# Reshaping a nanobody against ribonuclease VapC

The target was VapC from Rhodospirillales, a ribonuclease of a family known from bacterial toxin–antitoxin systems. The site was a mostly helical surface, with hydrophobic side chains bordered by polar and charged ones. Every structure and outcome here was computed, and no affinity measurement backs them.

Target sequence: MVVVDASVAVKWFVPEENWPVARRLLTLDLAMVAPDILAMETMSALLRKHRRREVVDQLPGQALGLLAALRVEAVPHGPLLREATALSLRCRHAVCDCFYLLVAQRRGLPLATFDRRLAALAGSLAIPLWSPDRVQEAP

Starting nanobody: QVQLQESGGGLVQAGGSLRLSCKASGITVSRYDMTWYRQAPGKERELVALILTNGRTYTVDSVKGRFTISRDNVQNTVYLEMNNLKPEDTAVYYCNAVNLQRQQFYWGQGTQVTVSS

Here is the predicted structure of the unmutated complex.
């Protein structure tokens, strides 16, 4: 199993840097898990791209349907909120990102992310990184 | 130029089976994420089943174990095998071909499935 974040999920639907590596996760027989905010964060990013005219009108709605069909296990964020808030304050990092760290830590799972700051924080917390991008191995 | 033609719909009794076909022209189905959607009267269109370019399949929970999506690359056709049909499966079924990386989206005209009790 692997924890995936929005930086991975966005690349499933948009041809950003490393998108083929992100899509490779979908070809593996590897169960994926995330805090239940994943779909919201992914859609927020895609809708922002749409407002900037970087994607066509159909993409956000199609991506929403495909994301639901990919069956990423959703972990409720509510029970994690107190700890995520504490971690956010201690690390001066976005609380939404802290949910991904807590899911990975509690489940003993690697984190897949293309967010370099989140990857560095995962390292400081001894959370293993899934290696879809060799740049994440440097910090 | 691109056409997706659905067929195989019709009227069937509850517990019955149907096989839907989506014949493609102007694209090669193996290069697209192929999807079946359905739309019941007064409801929004919903995803039912998906087959990725690598052949991996997904189905929504409401039809899992009853519906199977498959692809025939020689015939350039995608199928939806529907078993143990229920009245709530009554809808227009649409075939859809998607390449999100190139932002290409194609829809068929739909085929009516009616399941009577």

Residues are numbered sequentially along each chain, without an antibody numbering scheme. Each round made substitutions in the working design, the best nanobody so far.

## CDR2 and the base of CDR3

Round 1 tried L52F, which was predicted to weaken the association relative to the starting design. The CDR2 leucine had rested against target L26. Phenylalanine kept the position hydrophobic but added a rigid ring, and the variant could not be placed reliably on the target. The working design stayed as it was.

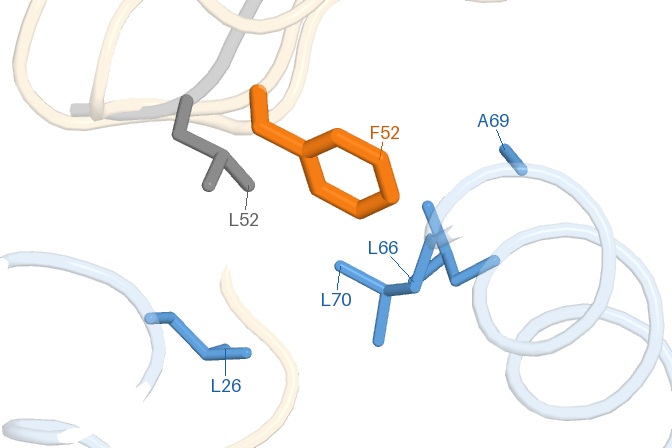
L52F near target L26, L66, A69 and L70, with the old side chain gray, the new one orange and target residues blue. Here and below, any dashes link polar atoms that lie close in one sampled model; the description keeps to bonds found in a majority of the models.

What N96S did in round 2 was strengthen predicted binding. The asparagine, at the base of CDR3, had only grazed target Q62, and the shorter serine made no lasting contact. Elsewhere, binder L100 gained packing against target A63, so the benefit may have been indirect. N96S entered the working design.

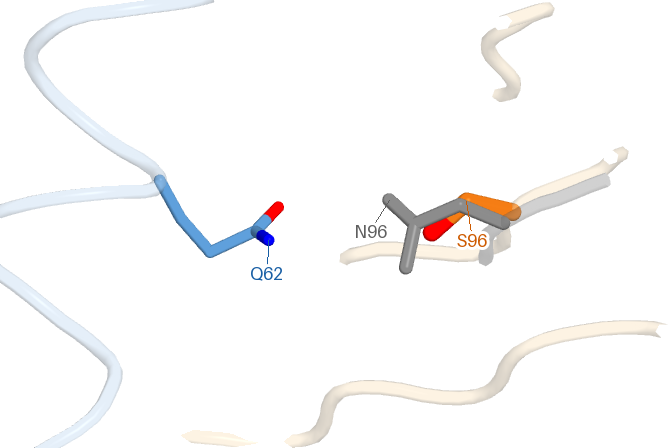
N96S beside target Q62.

With N54L+R56V swapped in for round 3, the nanobody became a much weaker predicted binder. In CDR2, N54 had lain against target T27, while R56 hydrogen-bonded to the backbone of target L28 and formed a salt bridge with D29. Hydrocarbon side chains can make neither polar interaction, which may explain why no dependable complex emerged. The pair was dropped.

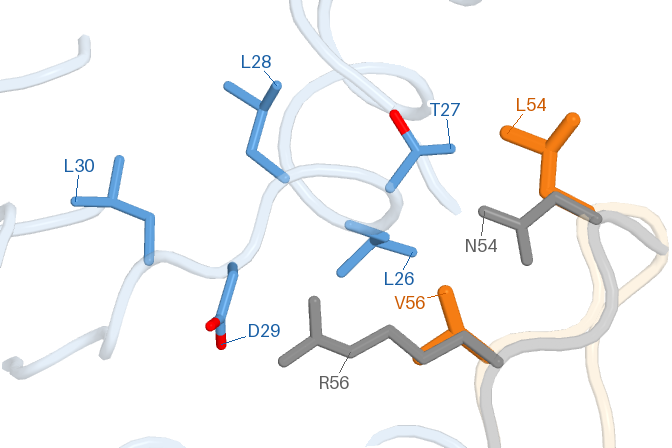
N54L+R56V laid onto the earlier design's pose, near target T27, L28 and D29.

Relative to the working design, round 4's L52I+T53A greatly weakened the modelled association. Binder L52 had packed against target L26, and T53 had brushed target R23. Isoleucine branches closer to the backbone than leucine, and alanine lacks threonine's hydroxyl. Either change could have disturbed CDR2, but the variant's placement was too uncertain to tell, and neither was kept.

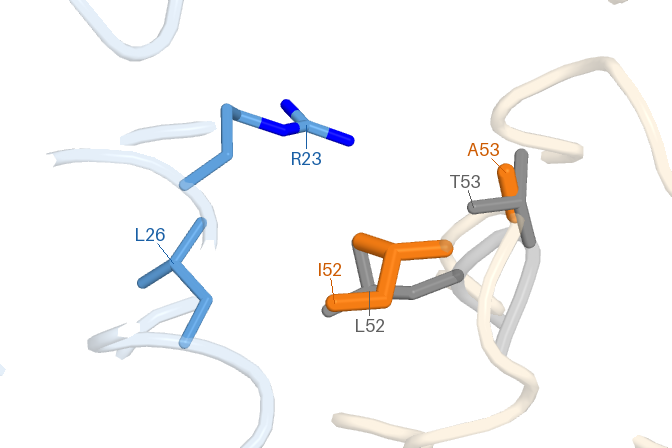
L52I+T53A near target R23 and L26.

The effect of Y58H in round 5 was to weaken predicted binding. The CDR2 tyrosine had covered target A69 and L70, which the smaller, more polar histidine scarcely reached. Binder L52 also lost its packing with target L26, and binder L100 with target L59. The larger ring seemed to help seat the whole nanobody, and it stayed.

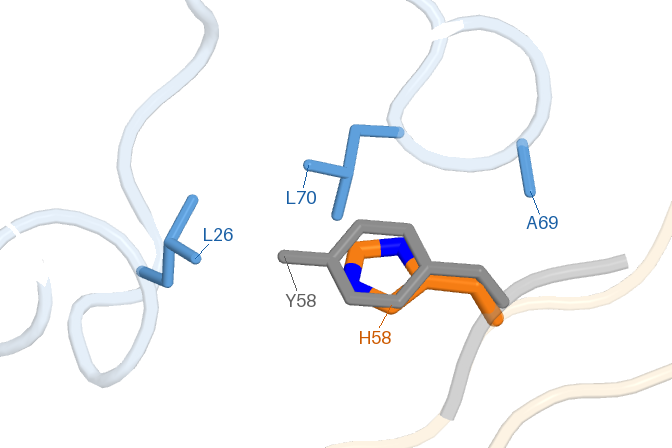
Y58H near target L26, A69 and L70.

## The middle of CDR3 and its CDR2 neighbours

Swapping in L100E+Q101I for round 6 gave a far weaker binder in the model, with no settled position. In CDR3, L100 had nestled among target F13, L59, A63 and L66. Binder Q101 had packed against target P15 and W19 and hydrogen-bonded to the W12 backbone. The pair put a charge into a greasy patch and removed a hydrogen-bonding amide, both plausible costs. It was discarded.

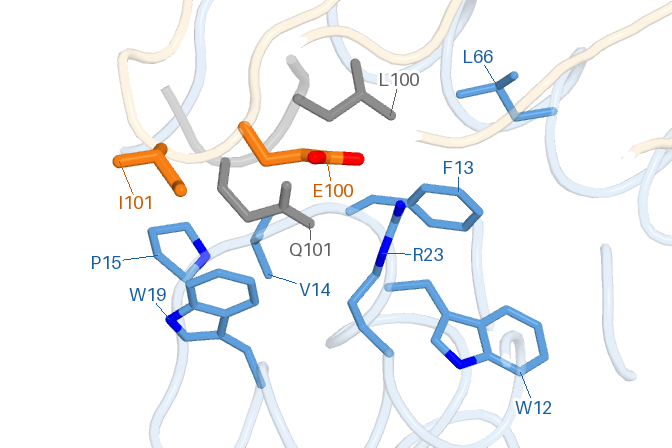
L100E+Q101I laid onto the earlier design's pose, near target W12, F13, P15, W19 and L66.

Against the working design, Q101K in round 7 sharply weakened the predicted association and left the binding geometry unresolved. Lysine has the length to reach target P15 and W19, but it replaces a neutral amide with a positive charge. That may be a poor trade beside the W12 backbone, with target K11 and R23 nearby. Glutamine remained.

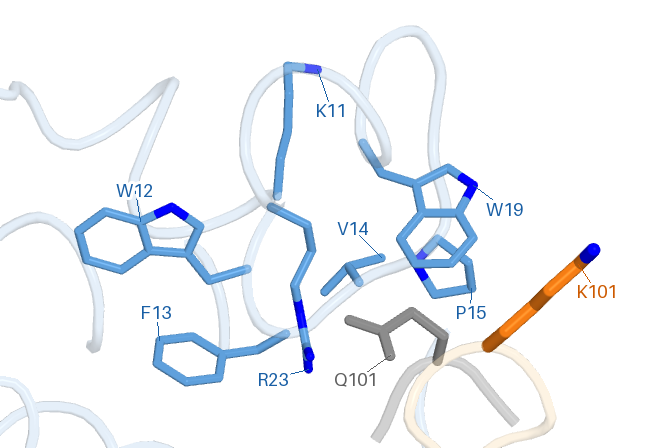
Q101K near target K11, W12, P15, W19 and R23.

Round 8 returned to L52F, now alongside S96, and it weakened predicted binding by a wide margin. Leucine's contact with target L26 again gave way to an uncertain complex. Serine at binder position 96 had evidently not made the ring acceptable, and L52 was retained.

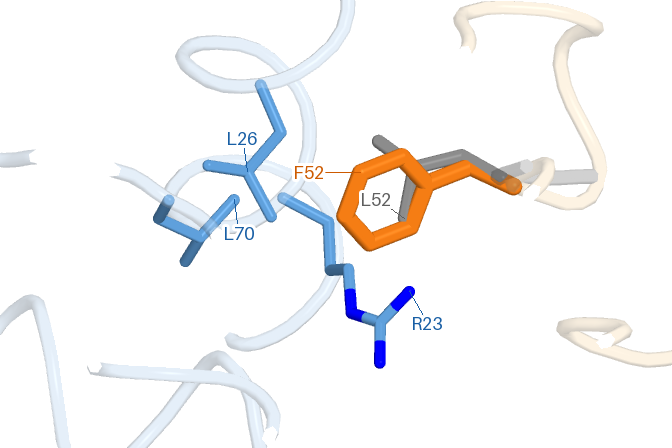
L52F near target R23, L26 and L70.

Given N54I+L100V in round 9, the nanobody ended up a much weaker predicted binder, without a trustworthy placement. Isoleucine replaced the polar CDR2 side chain against target T27. Valine shortened the CDR3 side chain that had spanned target F13, L59, A63 and L66. Underfilling that patch could have been costly, although the two effects were not separated. Both were set aside.

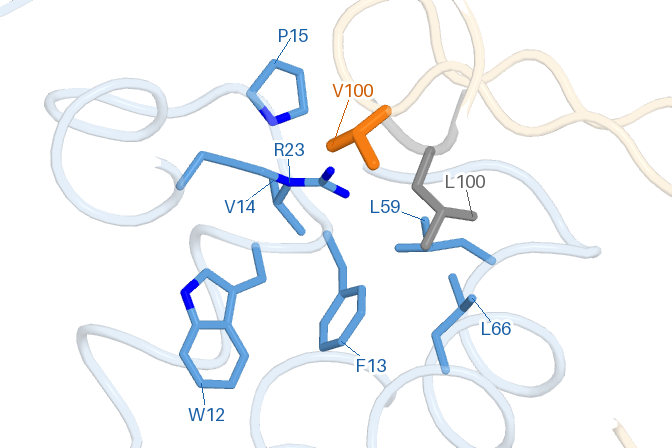
L100V near target F13, L59 and L66.

Compared with the working design, round 10's V98G greatly weakened the computed association. This CDR3 valine had made only glancing contact with target Q62, so contacts did not explain the loss of a well-defined complex. Glycine frees the backbone, and valine may have been holding the loop in shape. It was kept.

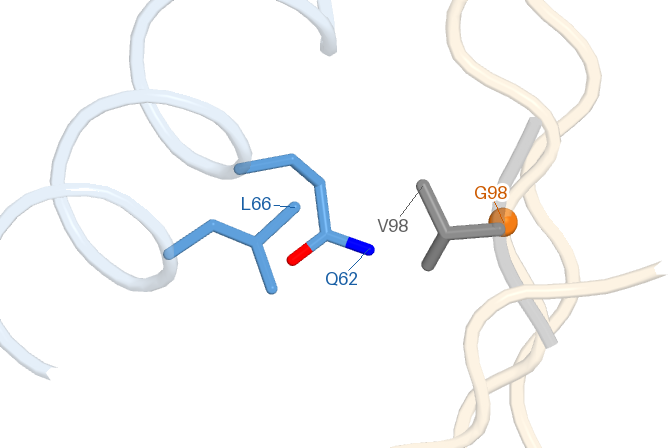
V98G near target Q62 and L66.

What L50R+R56H did in round 11 was weaken predicted binding severely, leaving no convincing arrangement. Arginine brought a charge to CDR2 where L50 had met the hydrophobic target L66. Histidine, shorter than R56 and mostly neutral, was an unlikely substitute in the bonds to target D29 and the L28 backbone. Neither substitution went forward.

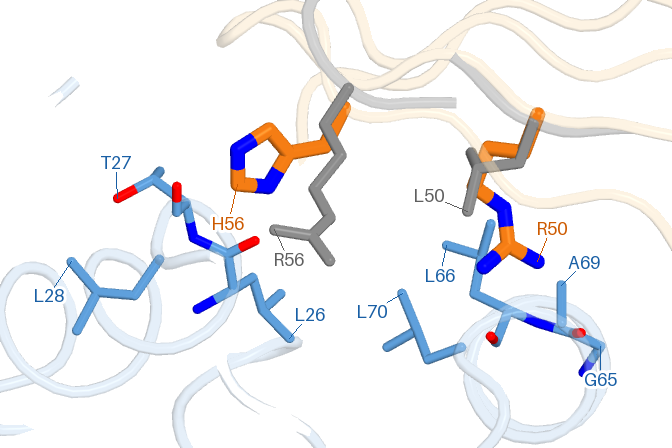
L50R+R56H laid onto the earlier design's pose, near target L28, L66, A69 and L70.

Swapping in N54Q+Q101V for round 12 produced a weaker predicted binder. Binder Q54 still lay against target T27, and V101 still touched target P15 and W19. However, valine could not keep the hydrogen bond to the W12 backbone, and neighbouring binder L100 lost contact with target L59 and A63. This suggested a loosened CDR3, though N54Q may have contributed. The working design was unchanged.

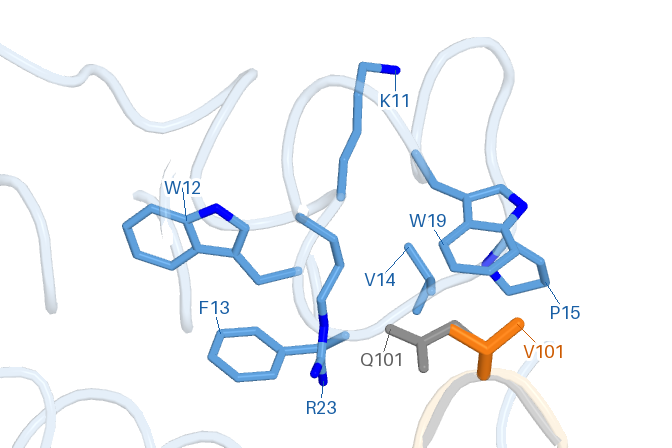
Q101V near target W12, P15 and W19.

## Along the length of CDR3

Relative to the working design, R56N+Q103V in round 13 greatly weakened the predicted association. In CDR3, Q103 had run along target V55, V56 and L59 and hydrogen-bonded to the V56 backbone. Valine offered neither that reach nor the amide, while asparagine in CDR2 gave up the charge facing target D29. The model found no secure fit, and the pair was dropped.

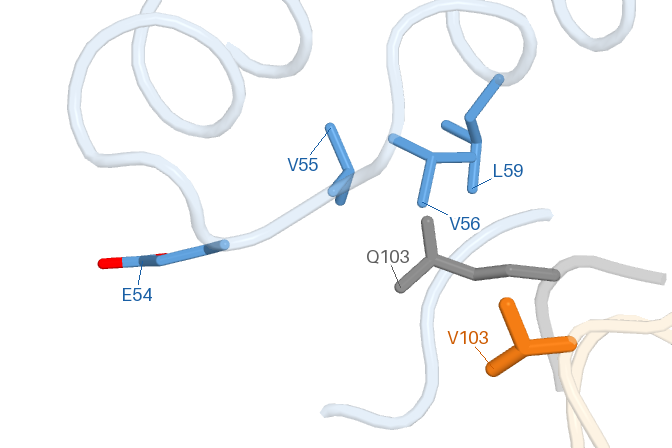
Q103V laid onto the earlier design's pose, near target E54, V55, V56 and L59.

The effect of F105L in round 14 was a steep fall in predicted binding. The CDR3 phenylalanine had stretched across target V56, Q58, L59 and Q62. Leucine is also hydrophobic but lacks the broad, flat face, which may be why the variant's position became uncertain. F105 stayed.

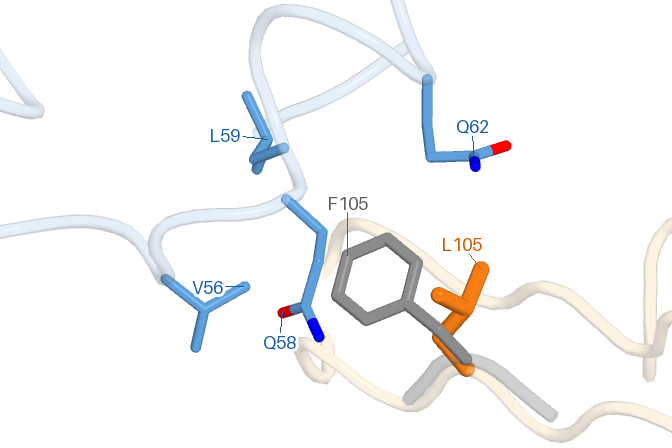
F105L near target V56, Q58, L59 and Q62.

With Q101G swapped in for round 15, the nanobody was a far weaker modelled binder and had no reliable docking position. Glycine removed the side chain that had touched target P15 and W19 and bonded to the W12 backbone, and it probably loosened the loop too. It was not kept. Every replacement tried here lacked glutamine's amide, suggesting that this group mattered.

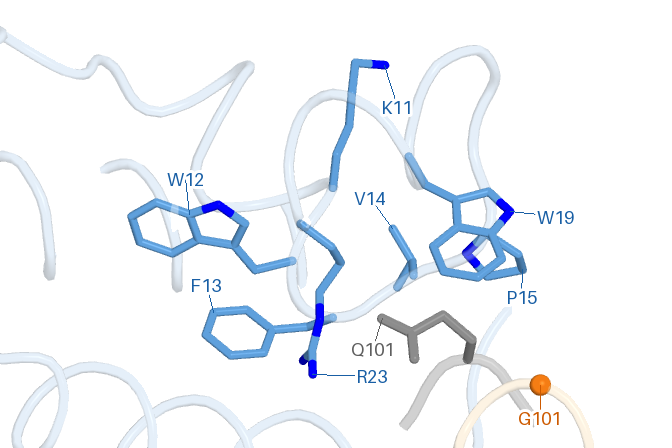
Q101G laid onto the earlier design's pose, near target W12, P15 and W19.

Against the working design, round 16's Q103L+Q104L strongly weakened the predicted association, and the complex became ill-defined. Leucine at 103 could in principle pack against target V55, V56 and L59, but its side chain could not hydrogen-bond to the V56 backbone. Binder Q104 had no persistent target contact, so leucine there may only have exposed greasy surface. Both glutamines remained.

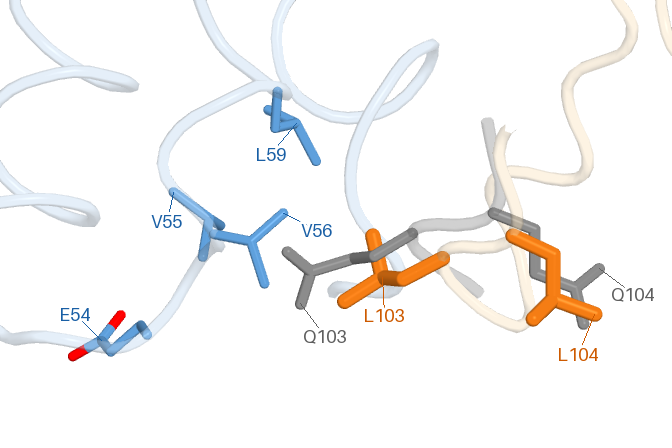
Q103L+Q104L laid onto the earlier design's pose, near target E54, V55, V56 and L59.

## Around target L26, L66 and Q62

What L52F+L100F did in round 17 was strengthen predicted binding. Binder F52 packed against target L26, while F100 kept leucine's contacts with target F13, L59, A63 and L66 and also reached Q62. Binder R56 gained packing against target L28 and D29, and Q103 a hydrogen bond to the target E54 backbone, although binder L50 lost contact with target L66.

Both substitutions joined the working design. Since L52F alone had fared badly, F100 may have reseated the nanobody in a way that accommodated F52. L100F was never tried alone, so its own contribution remained unknown.

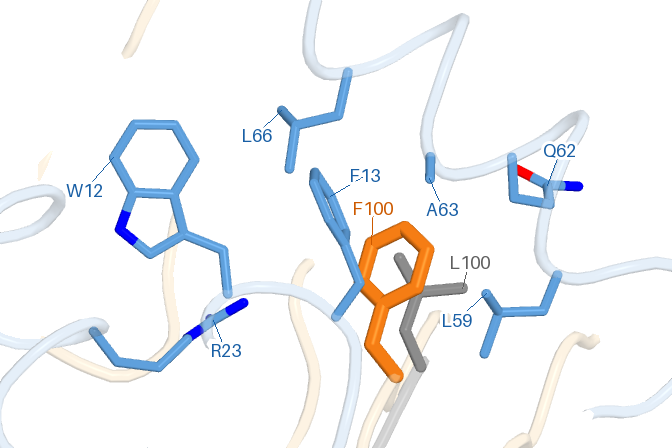
L100F among target F13, L59, Q62, A63 and L66.

Swapping in S96N for round 18 made a stronger predicted binder, and it was kept. Serine had made no lasting contact, whereas the restored asparagine hydrogen-bonded to target Q62. Framework V60 also gained packing against target A69. This reversed round 2, perhaps because the new phenylalanines had brought the asparagine into a better bonding position.

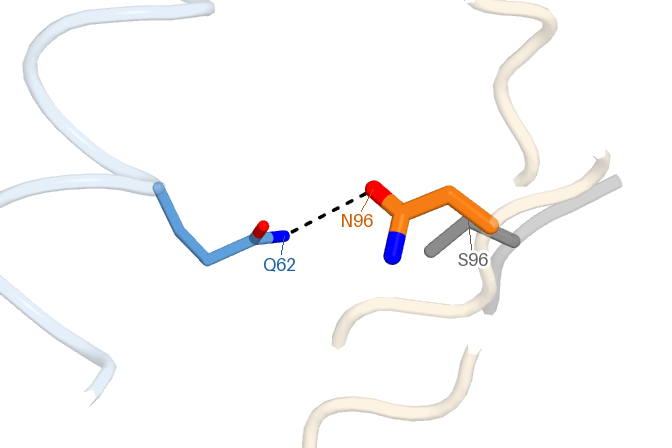
S96N beside target Q62.

## What this target wants from a binder

The best design came from round 18. It differed from the start only by L52F+L100F, yet was predicted to bind far better, with a confidently modelled interface.

Final nanobody: QVQLQESGGGLVQAGGSLRLSCKASGITVSRYDMTWYRQAPGKERELVALIFTNGRTYTVDSVKGRFTISRDNVQNTVYLEMNNLKPEDTAVYYCNAVNFQRQQFYWGQGTQVTVSS

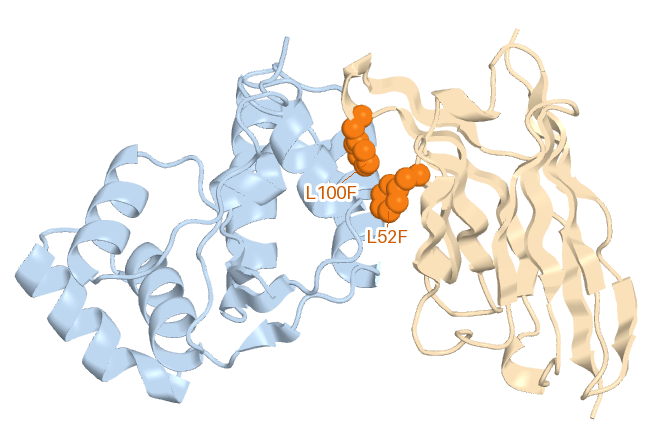
The whole final complex, with the target pale blue, the binder pale orange and side chains that differ from the start as orange spheres.

The predictions favored broad aromatic side chains at the binder's main packing positions: Y58 against target A69 and L70, F105 across target V56, Q58, L59 and Q62, and F100 among target F13, L59, Q62 and A63. F52, against target L26 and T27, was favored only together with F100.

Around these, they favored polar side chains able to reach the target's backbone. Binder Q101 bonded to target W12, Q103 to target E54 and V56, and R56 to target T27, although R56 and Q103 were only ever replaced in paired substitutions. With both new rings present, asparagine was preferred at 96, facing target Q62. Binder D33 and D61 formed salt bridges with target R23 and R71, respectively, but were never varied.

The predictions argued against shrinking the rings at 58 and 105, putting glycine at 98 or 101, and giving up the amide at 101. Variants with a charge at 50 or 100 also fared poorly, though each carried a second substitution. At 52 and 96, the preferred side chain depended on the rest of the interface, so a substitution there is best judged in the design that will carry it.